Side-chain replacements in an antibody Fv against a glyoxalase-like domain-containing protein

Target, glyoxalase-like domain-containing protein: MPPRSARWVAHVPFTAADLPAARHFAGTLARSLGFLAEVDPGETTVSAEDAQGVRHRVFCDRRLAGGHRCARRVDHPGPCTAEVAG

Starting Fv, with heavy (H:) and light (L:) chains each numbered sequentially: VH: QVQLVESGGGVVQPGRSLRLSCAASGFTFSDYHMHWVRQAPGKGLEWVAVISFAGIITYYADSVKGRFTISRDNSKNTLYLQMNSLRAEDTAVYYCARDPGNIRGSAYGFGIWGQGTMVTVSS VL: DIQMTQSPSTLSASVGDRVTITCRASQSIGDALAWYQQKPGKAPKLLIYKASNLESGVPLRFSGSGSGTEFTLTISSLQPDDFATYYCQQRRFPLTFGQGTKVEIK

Backbone model:
Amino acid sequence: MPPRSARWVAHVPFTAADLPAARHFAGTLARSLGFLAEVDPGETTVSAEDAQGVRHRVFCDRRLAGGHRCARRVDHPGPCTAEVAG
Amino acid sequence: QVQLVESGGGVVQPGRSLRLSCAASGFTFSDYHMHWVRQAPGKGLEWVAVISFAGIITYYADSVKGRFTISRDNSKNTLYLQMNSLRAEDTAVYYCARDPGNIRGSAYGFGIWGQGTMVTVSS
Amino acid sequence: DIQMTQSPSTLSASVGDRVTITCRASQSIGDALAWYQQKPGKAPKLLIYKASNLESGVPLRFSGSGSGTEFTLTISSLQPDDFATYYCQQRRFPLTFGQGTKVEIK
């Protein structure tokens, strides 16, 4: 039986010039933590600090075969893949 | 083909230093977190350290913290382990291993390993 | 840190036997467990990831089960190629391995 750990979200304020830059920073940060079993980088979103109800996805995260998820950035061209891409 | 090749092992006296290298080919090295894992002769596997894909985050086993430094040069597709203040208990085959690197952290184990390089620390 | 206790340490078996190896984690790790096979002089080979998923190219006679603190690797019908040492690895940090189970010819 997997433990019924509640899911939590840490809110990490940061600065960036615009939404593309914010997505880039958040993606790098989330992937850098991806070796931790507790972290789900693929569900990462960014919001303006004063508009946190609007959550911008960073990764595609579409379900794939074998329990894998698409590791590509949101709105990527071409097919989904679970292999990491920059 | 995906390949990792370790080098730099050898025989050294206690208290001395060695630097291991792991050369990567056949994949985009800068996209993957990388690990060192060691195995003392006749013993089990011990995880040593990790460095994140961009090199920003490192984490060490308690047994090597403060003595070993993991680093990478993404322009050379090379992972390093600087081993200082070596002790007899550091004697092992040292493997580099590619982290699965997916956005689900725990989705895979280590699927890609090097062949290992032997480090012997003895008087 | 999370300790992984693997049993048995050594197992003697014949070709065709059903082999079961267990790992116990000192605290819950969910499904964050991998199994490896290692032959002398070689690097470990990944068999099972996320407790129960078979790595590509691994024979179907291998299977993994369990979650939380108790995990099992099963070889349904042991083959000559399966005489090796098997390790579990929990994937929460710091990463730790079980001490290994050597499967020997009887």

Every structure and binding effect described here is computed rather than measured.

(1) The first mutant of the starting design is H:F53W + H:S106I. H:Phe53, in CDR-H2, rests on target helix residues Thr28, Arg31 and Ser32, while H:Ser106, in CDR-H3, grazes target Gly34 and Ala37. Introducing the pair is predicted to lower binding, so the starting design remains the current lead. No reliable pose emerges. Both side chains grow and may crowd the interface, but their effects cannot be separated.

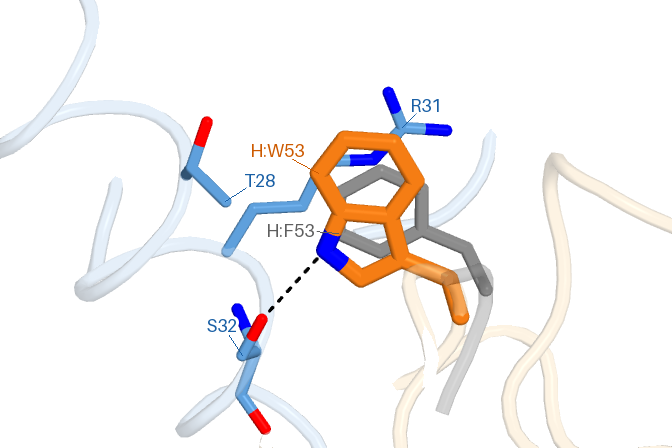
H:F53W beside target Thr28, Arg31 and Ser32, with the old side chain gray, the new one orange and target residues blue. Here and below, any dashes link polar atoms that lie close in one sampled model; the description keeps to bonds found in a majority of the models.

(2) H:Y32F removes the hydroxyl from a CDR-H1 tyrosine that just reaches target Glu83 and Val84. The replacement is computed to be neutral for binding and is not kept. H:Phe32 lies against target Val84, suggesting that neither the hydroxyl nor this closer contact counts for much.

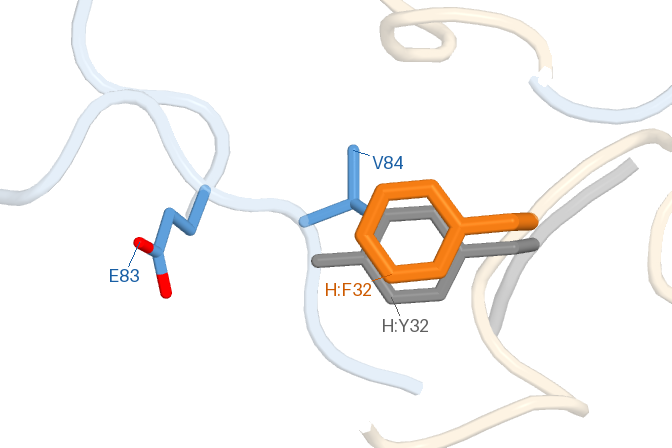
H:Y32F with target Glu83 and Val84.

(3) H:D99T removes the charge from a CDR-H3 aspartate in marginal contact with target Phe35. In the computational screen it leaves predicted binding about the same, and the current lead stands. The threonine makes no lasting target contact, and H:Arg104 loses its salt bridge to target Glu43. Both the aspartate and that bridge appear dispensable.

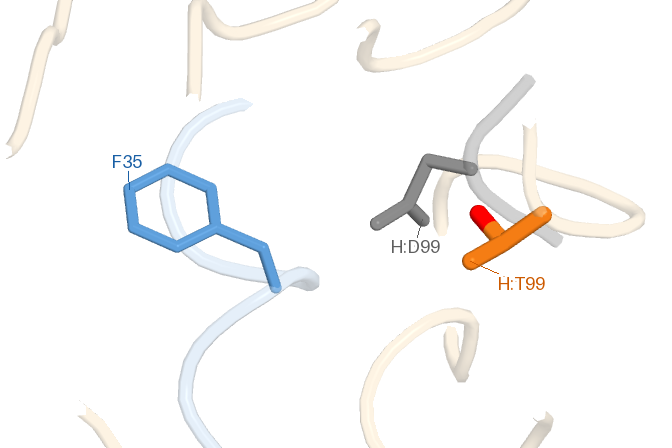
H:D99T with target Phe35.

(4) H:Y32F + H:I57F pairs the replacement near target Glu83 and Val84 with one in CDR-H2, where H:Ile57 fits against target Ser32, Leu33 and Phe35. Versus the current lead, this mutant is predicted to bind worse, and it is dropped. Its placement on the target is uncertain. Since H:Y32F alone is neutral, suspicion falls on H:I57F, whose rigid ring may not fit where a branched aliphatic chain does.

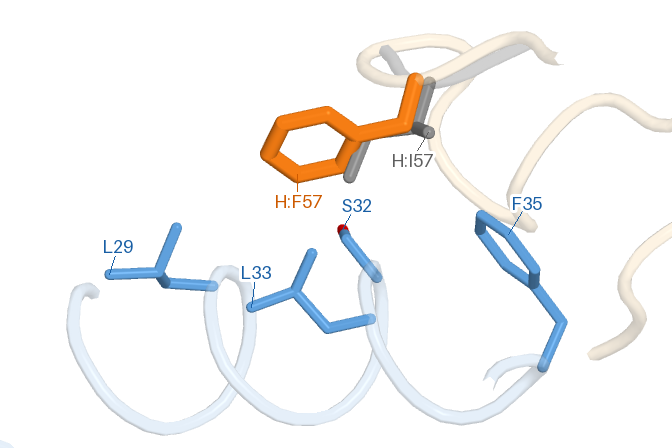
H:I57F with target Leu29, Ser32, Leu33 and Phe35.

(5) H:D99E lengthens the acidic side chain at the edge of target Phe35 by one methylene. Introducing it is expected to leave binding intact, and the current lead is unchanged. The glutamate reaches far enough to lie against target Phe35, but a charged side chain probably gains little from meeting a nonpolar ring.

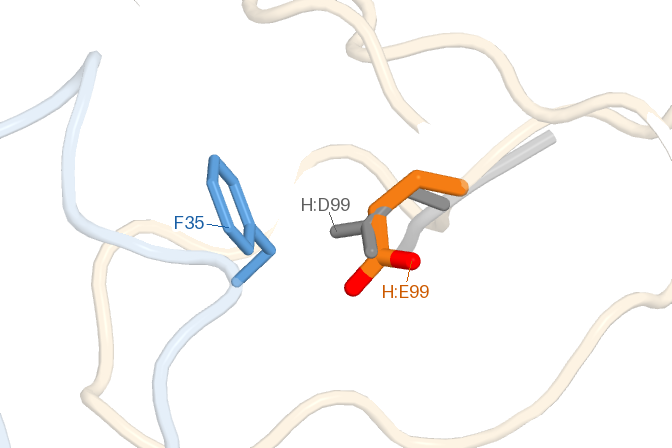
H:D99E with target Phe35.

(6) H:F53T + L:R91W replaces both the ring covering target Thr28, Arg31 and Ser32 and a CDR-L3 arginine that brushes target Phe35 and Ala37. The combination is strongly unfavorable for predicted binding and is discarded. There is no dependable model of the complex. Threonine may cover the helix poorly, tryptophan may be too bulky for its site, or both.

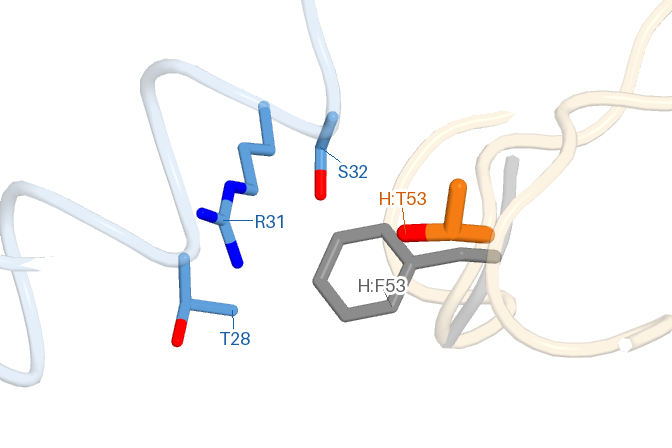
H:F53T with target Thr28, Arg31 and Ser32.

(7) L:R92F replaces a CDR-L3 arginine that lies along target Glu38 and forms a salt bridge with it. The screen predicts essentially unchanged binding, and the arginine stays. The new ring contacts target Ala37 and Glu38, so added packing plausibly offsets the lost ion pair.

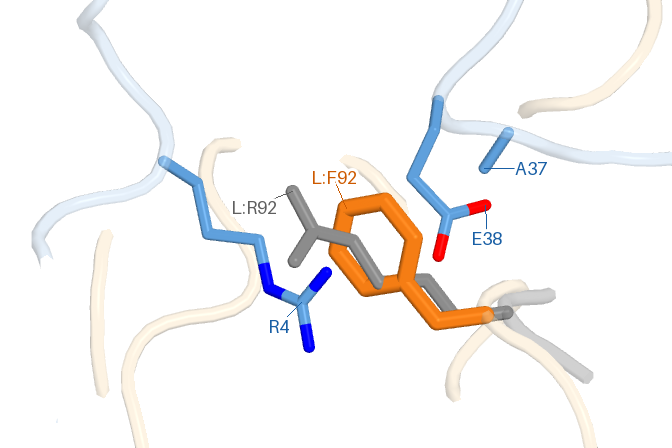
L:R92F with target Arg4, Ala37 and Glu38.

(8) L:G30A adds a methyl group to a CDR-L1 glycine that has no persistent target contact. In the model, this mutant and the current lead bind about equally well, and it is not adopted. The alanine finds no partner either, which probably explains the indifference.

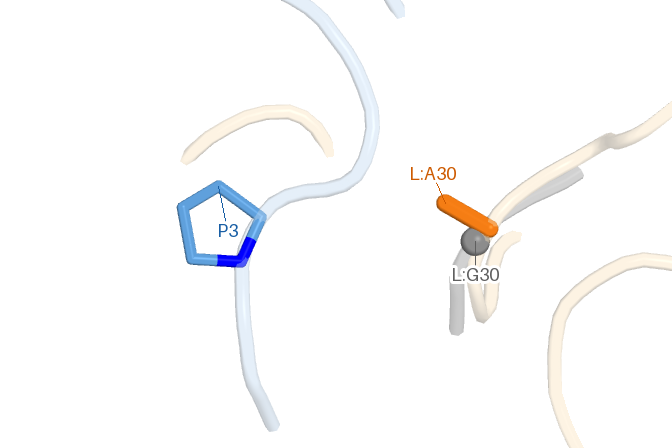
L:G30A with target Pro3.

(9) H:H33S + H:S52H changes two residues that sit against target Ser32 and Phe35. H:His33, in CDR-H1, also hydrogen-bonds to the backbone of target Arg31. Introducing the pair is predicted to lower binding, and neither replacement is retained. The mutant cannot be positioned with confidence. Serine may be too short to keep the hydrogen bond, and histidine too large for the CDR-H2 site.

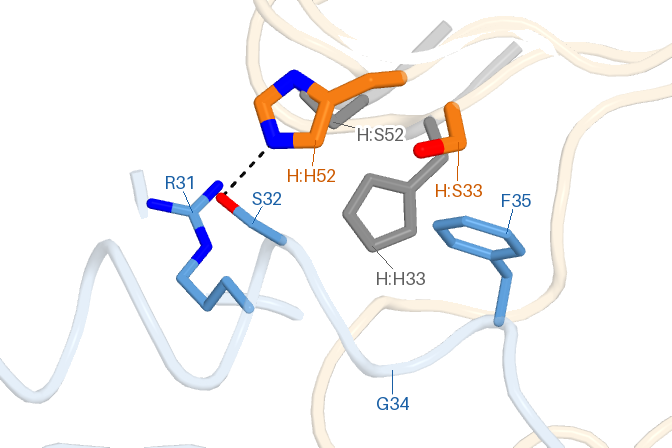
H:H33S + H:S52H with target Arg31, Ser32, Gly34 and Phe35.

(10) L:A32F enlarges a CDR-L1 alanine that only skims target Ala37. The replacement is predicted to be favorable for binding, and this mutant becomes the current lead. L:Phe32 now rests on target Ala37. The ring likely fills space that alanine leaves open, burying nonpolar surface against the target's loop.

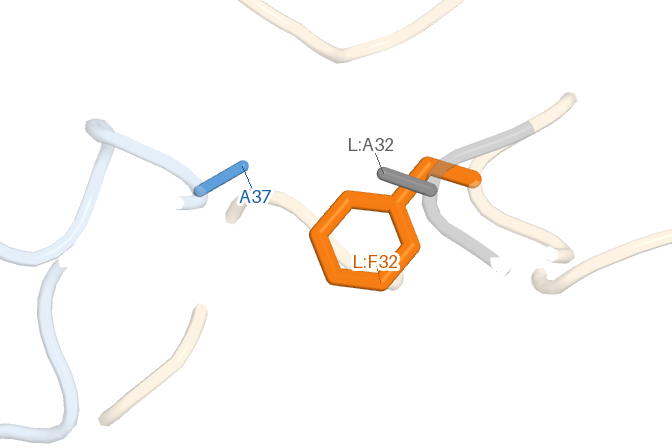
L:A32F with target Ala37.

(11) H:I56V + H:N102Q alters two lightly engaged residues: H:Ile56 in CDR-H2, near target Thr28 and Ser32, and H:Asn102 in CDR-H3, near target Glu83. The screen predicts weaker binding, so the current lead holds. The pose shifts, leaving H:Val56 without a steady contact, while H:Gln102 forms a backbone-to-backbone hydrogen bond with target Gly34 and H:Ser52 gains packing against target Phe35. The shifted arrangement may fit less well overall, though the contacts alone do not explain the loss.

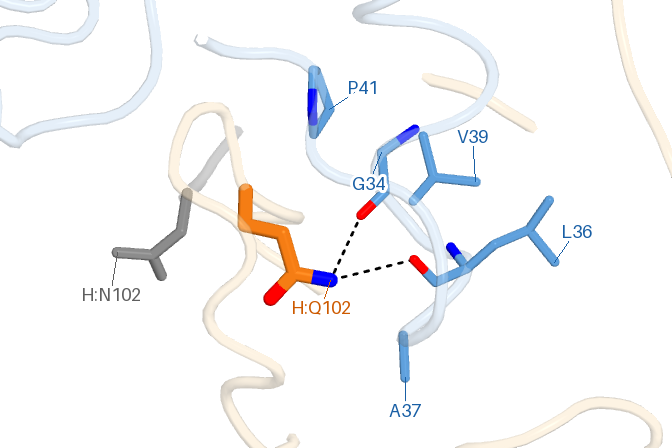
H:N102Q with target Gly34, Leu36, Ala37, Val39 and Pro41, the old binder superimposed on the new pose.

(12) H:D99V + H:S106H changes two CDR-H3 neighbors of target Phe35, which the aspartate grazes and the serine now contacts fully. Compared with the current lead, the mutant is predicted to bind about as well, and it is set aside. H:Val99 has no stable contact, whereas H:His106 spans target Phe35, Leu36 and Ala37. The backbones of H:Ile103 and H:Arg104 gain hydrogen bonds to target Glu83, and that of H:Asp31 loses one to target Arg31. Gains and losses may cancel.

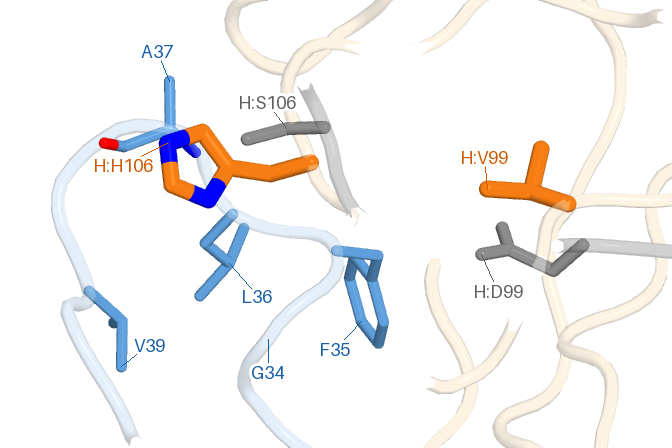
H:D99V + H:S106H with target Gly34, Phe35, Leu36, Ala37 and Val39.

(13) H:I103L moves the branch point of a CDR-H3 side chain lodged against target Gly42, Phe59 and Ala71. Introducing it is predicted to raise binding greatly, and the mutant becomes the current lead. Leucine keeps the contacts with target Phe59 and Ala71 and exchanges target Gly42 for Arg31. Because the two isomers are alike in size and hydrophobicity, the gain probably comes from a better match of shape.

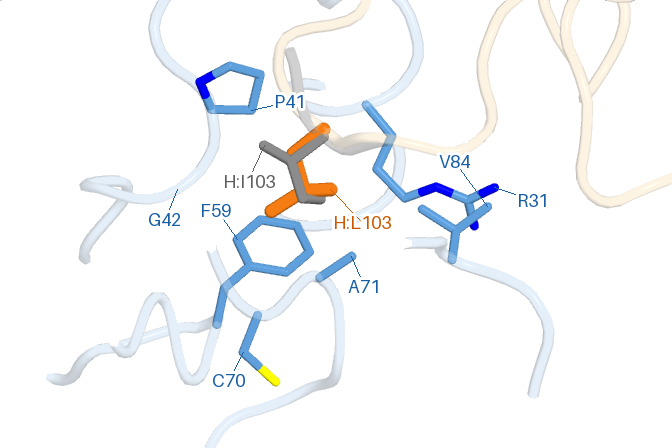
H:I103L with target Arg31, Pro41, Gly42, Phe59, Cys70, Ala71 and Val84.

(14) H:A54L + L:F93V enlarges a CDR-H2 alanine with no steady target contact and shrinks a CDR-L3 residue lying on target Phe35 and Leu36. The pair is favorable for computed binding and joins the current lead. H:Leu54 just reaches target Thr28, and L:Val93 keeps only target Leu36. Elsewhere, H:Asp31 gains a salt bridge to target Arg31, H:Tyr59 meets target Phe35, and H:Arg104 meets target Pro41. The benefit may come from this wider settling, and neither replacement can be credited alone.

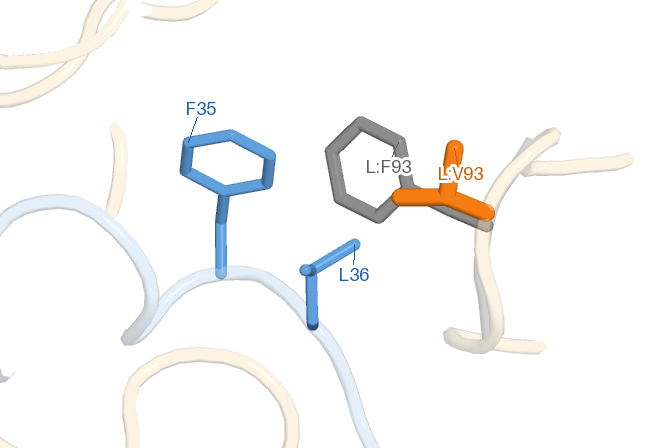
L:F93V with target Phe35 and Leu36.

(15) H:F53L puts an aliphatic side chain in place of the ring on target Thr28, Arg31 and Ser32. The screen predicts no real change in binding, so phenylalanine stays. Leucine holds target Arg31 and Ser32 but releases Thr28, while H:Tyr32 gains packing against target Val84 and L:Val93 against target Phe35. Moderate hydrophobic bulk seems sufficient here, even without aromaticity.

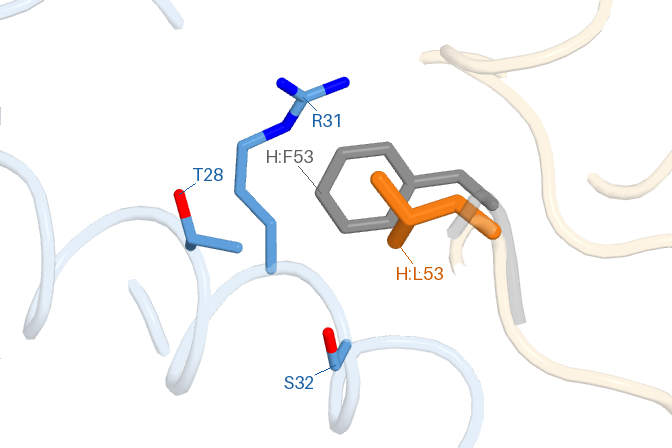
H:F53L with target Thr28, Arg31 and Ser32.

(16) H:I57R + H:S106T replaces the isoleucine against target Ser32, Leu33 and Phe35 and the serine against target Phe35 and Ala37. Versus the current lead, the mutant is predicted to bind far worse, and it is rejected. No trustworthy pose is available. Arginine would bring charge onto a largely nonpolar patch, and threonine's extra methyl could crowd the target's loop, so either may be responsible.

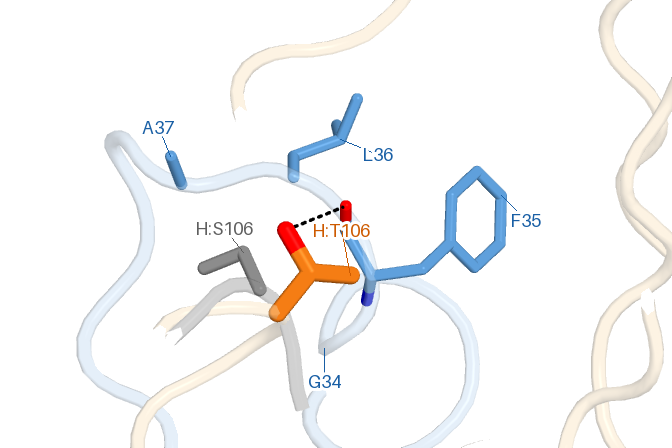
H:S106T with target Gly34, Phe35, Leu36 and Ala37.

(17) H:Y59F + H:G101P changes a CDR-H2 tyrosine lying on target Phe35 and Leu36 and a CDR-H3 glycine whose backbone hydrogen-bonds to that of target Val84. Introducing the pair is predicted to raise binding, and both replacements are carried forward. Those contacts persist, and H:Pro101 adds packing against target Glu83. H:Leu103 gains target Pro41 and L:Arg92 gains packing against target Glu38, while H:Ser52 loses target Ser32 and H:Phe53 loses target Thr28. Proline may hold the loop in its bound shape, and phenylalanine may be easier to bury than tyrosine, but their shares are unknown.

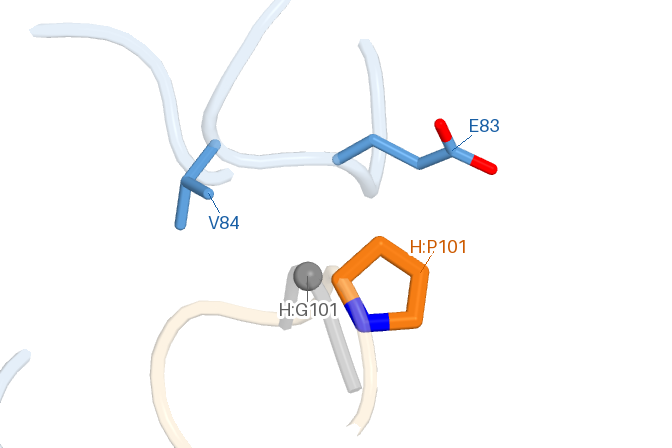
H:G101P with target Glu83 and Val84.

The best design overall carries H:A54L + H:Y59F + H:G101P + H:I103L + L:A32F + L:F93V. It is predicted to bind far better than the starting Fv, and its interface is modelled with confidence.

Final sequence: VH: QVQLVESGGGVVQPGRSLRLSCAASGFTFSDYHMHWVRQAPGKGLEWVAVISFLGIITFYADSVKGRFTISRDNSKNTLYLQMNSLRAEDTAVYYCARDPPNLRGSAYGFGIWGQGTMVTVSS VL: DIQMTQSPSTLSASVGDRVTITCRASQSIGDFLAWYQQKPGKAPKLLIYKASNLESGVPLRFSGSGSGTEFTLTISSLQPDDFATYYCQQRRVPLTFGQGTKVEIK

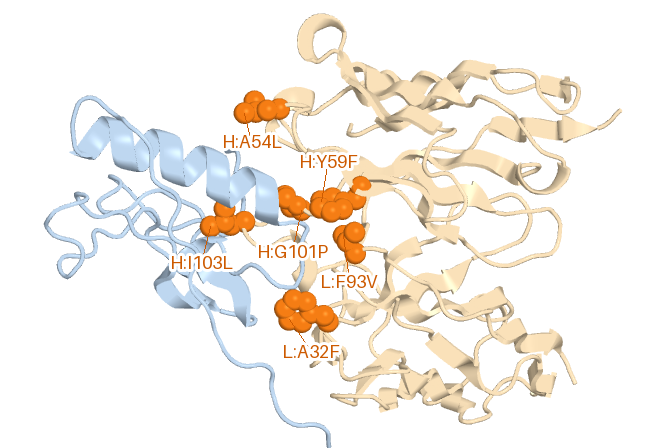
The final complex, with the target pale blue, the binder pale orange and side chains that differ from the start as orange spheres.

The predictions favor a binder that covers the target from Arg31 to Ala37 with closely fitted, mostly nonpolar side chains. H:His33, H:Val50, H:Ile57, H:Phe59 and H:Ser106 surround target Phe35, L:Val93 meets target Leu36, and a ring at L:32 serves target Ala37 better than a methyl does. On the helix, H:53 accepts phenylalanine or leucine, while H:Asp31 pairs with target Arg31 and H:His33 bonds to that arginine's backbone.

In CDR-H3 they favor leucine at H:103, the largest gain from a single replacement, seated among target Arg31, Pro41, Phe59 and Ala71. Around it, H:Pro101 makes a backbone hydrogen bond with target Val84, H:Gly105 and H:Ser106 do likewise with target Gly34, and H:Arg104 forms a salt bridge with target Asp40. The replacements tried at H:32, H:99, L:30 and L:92 offer little, even when they add a contact.

The changes to avoid are known only from double mutants, so each warning is provisional. The predictions disfavor combinations that put an aromatic or positively charged residue at H:57, tryptophan or threonine at H:53, a β-branched residue at H:106 or tryptophan at L:91, as well as H:H33S + H:S52H and H:I56V + H:N102Q. On this surface they reward well-matched shape more consistently than added bulk.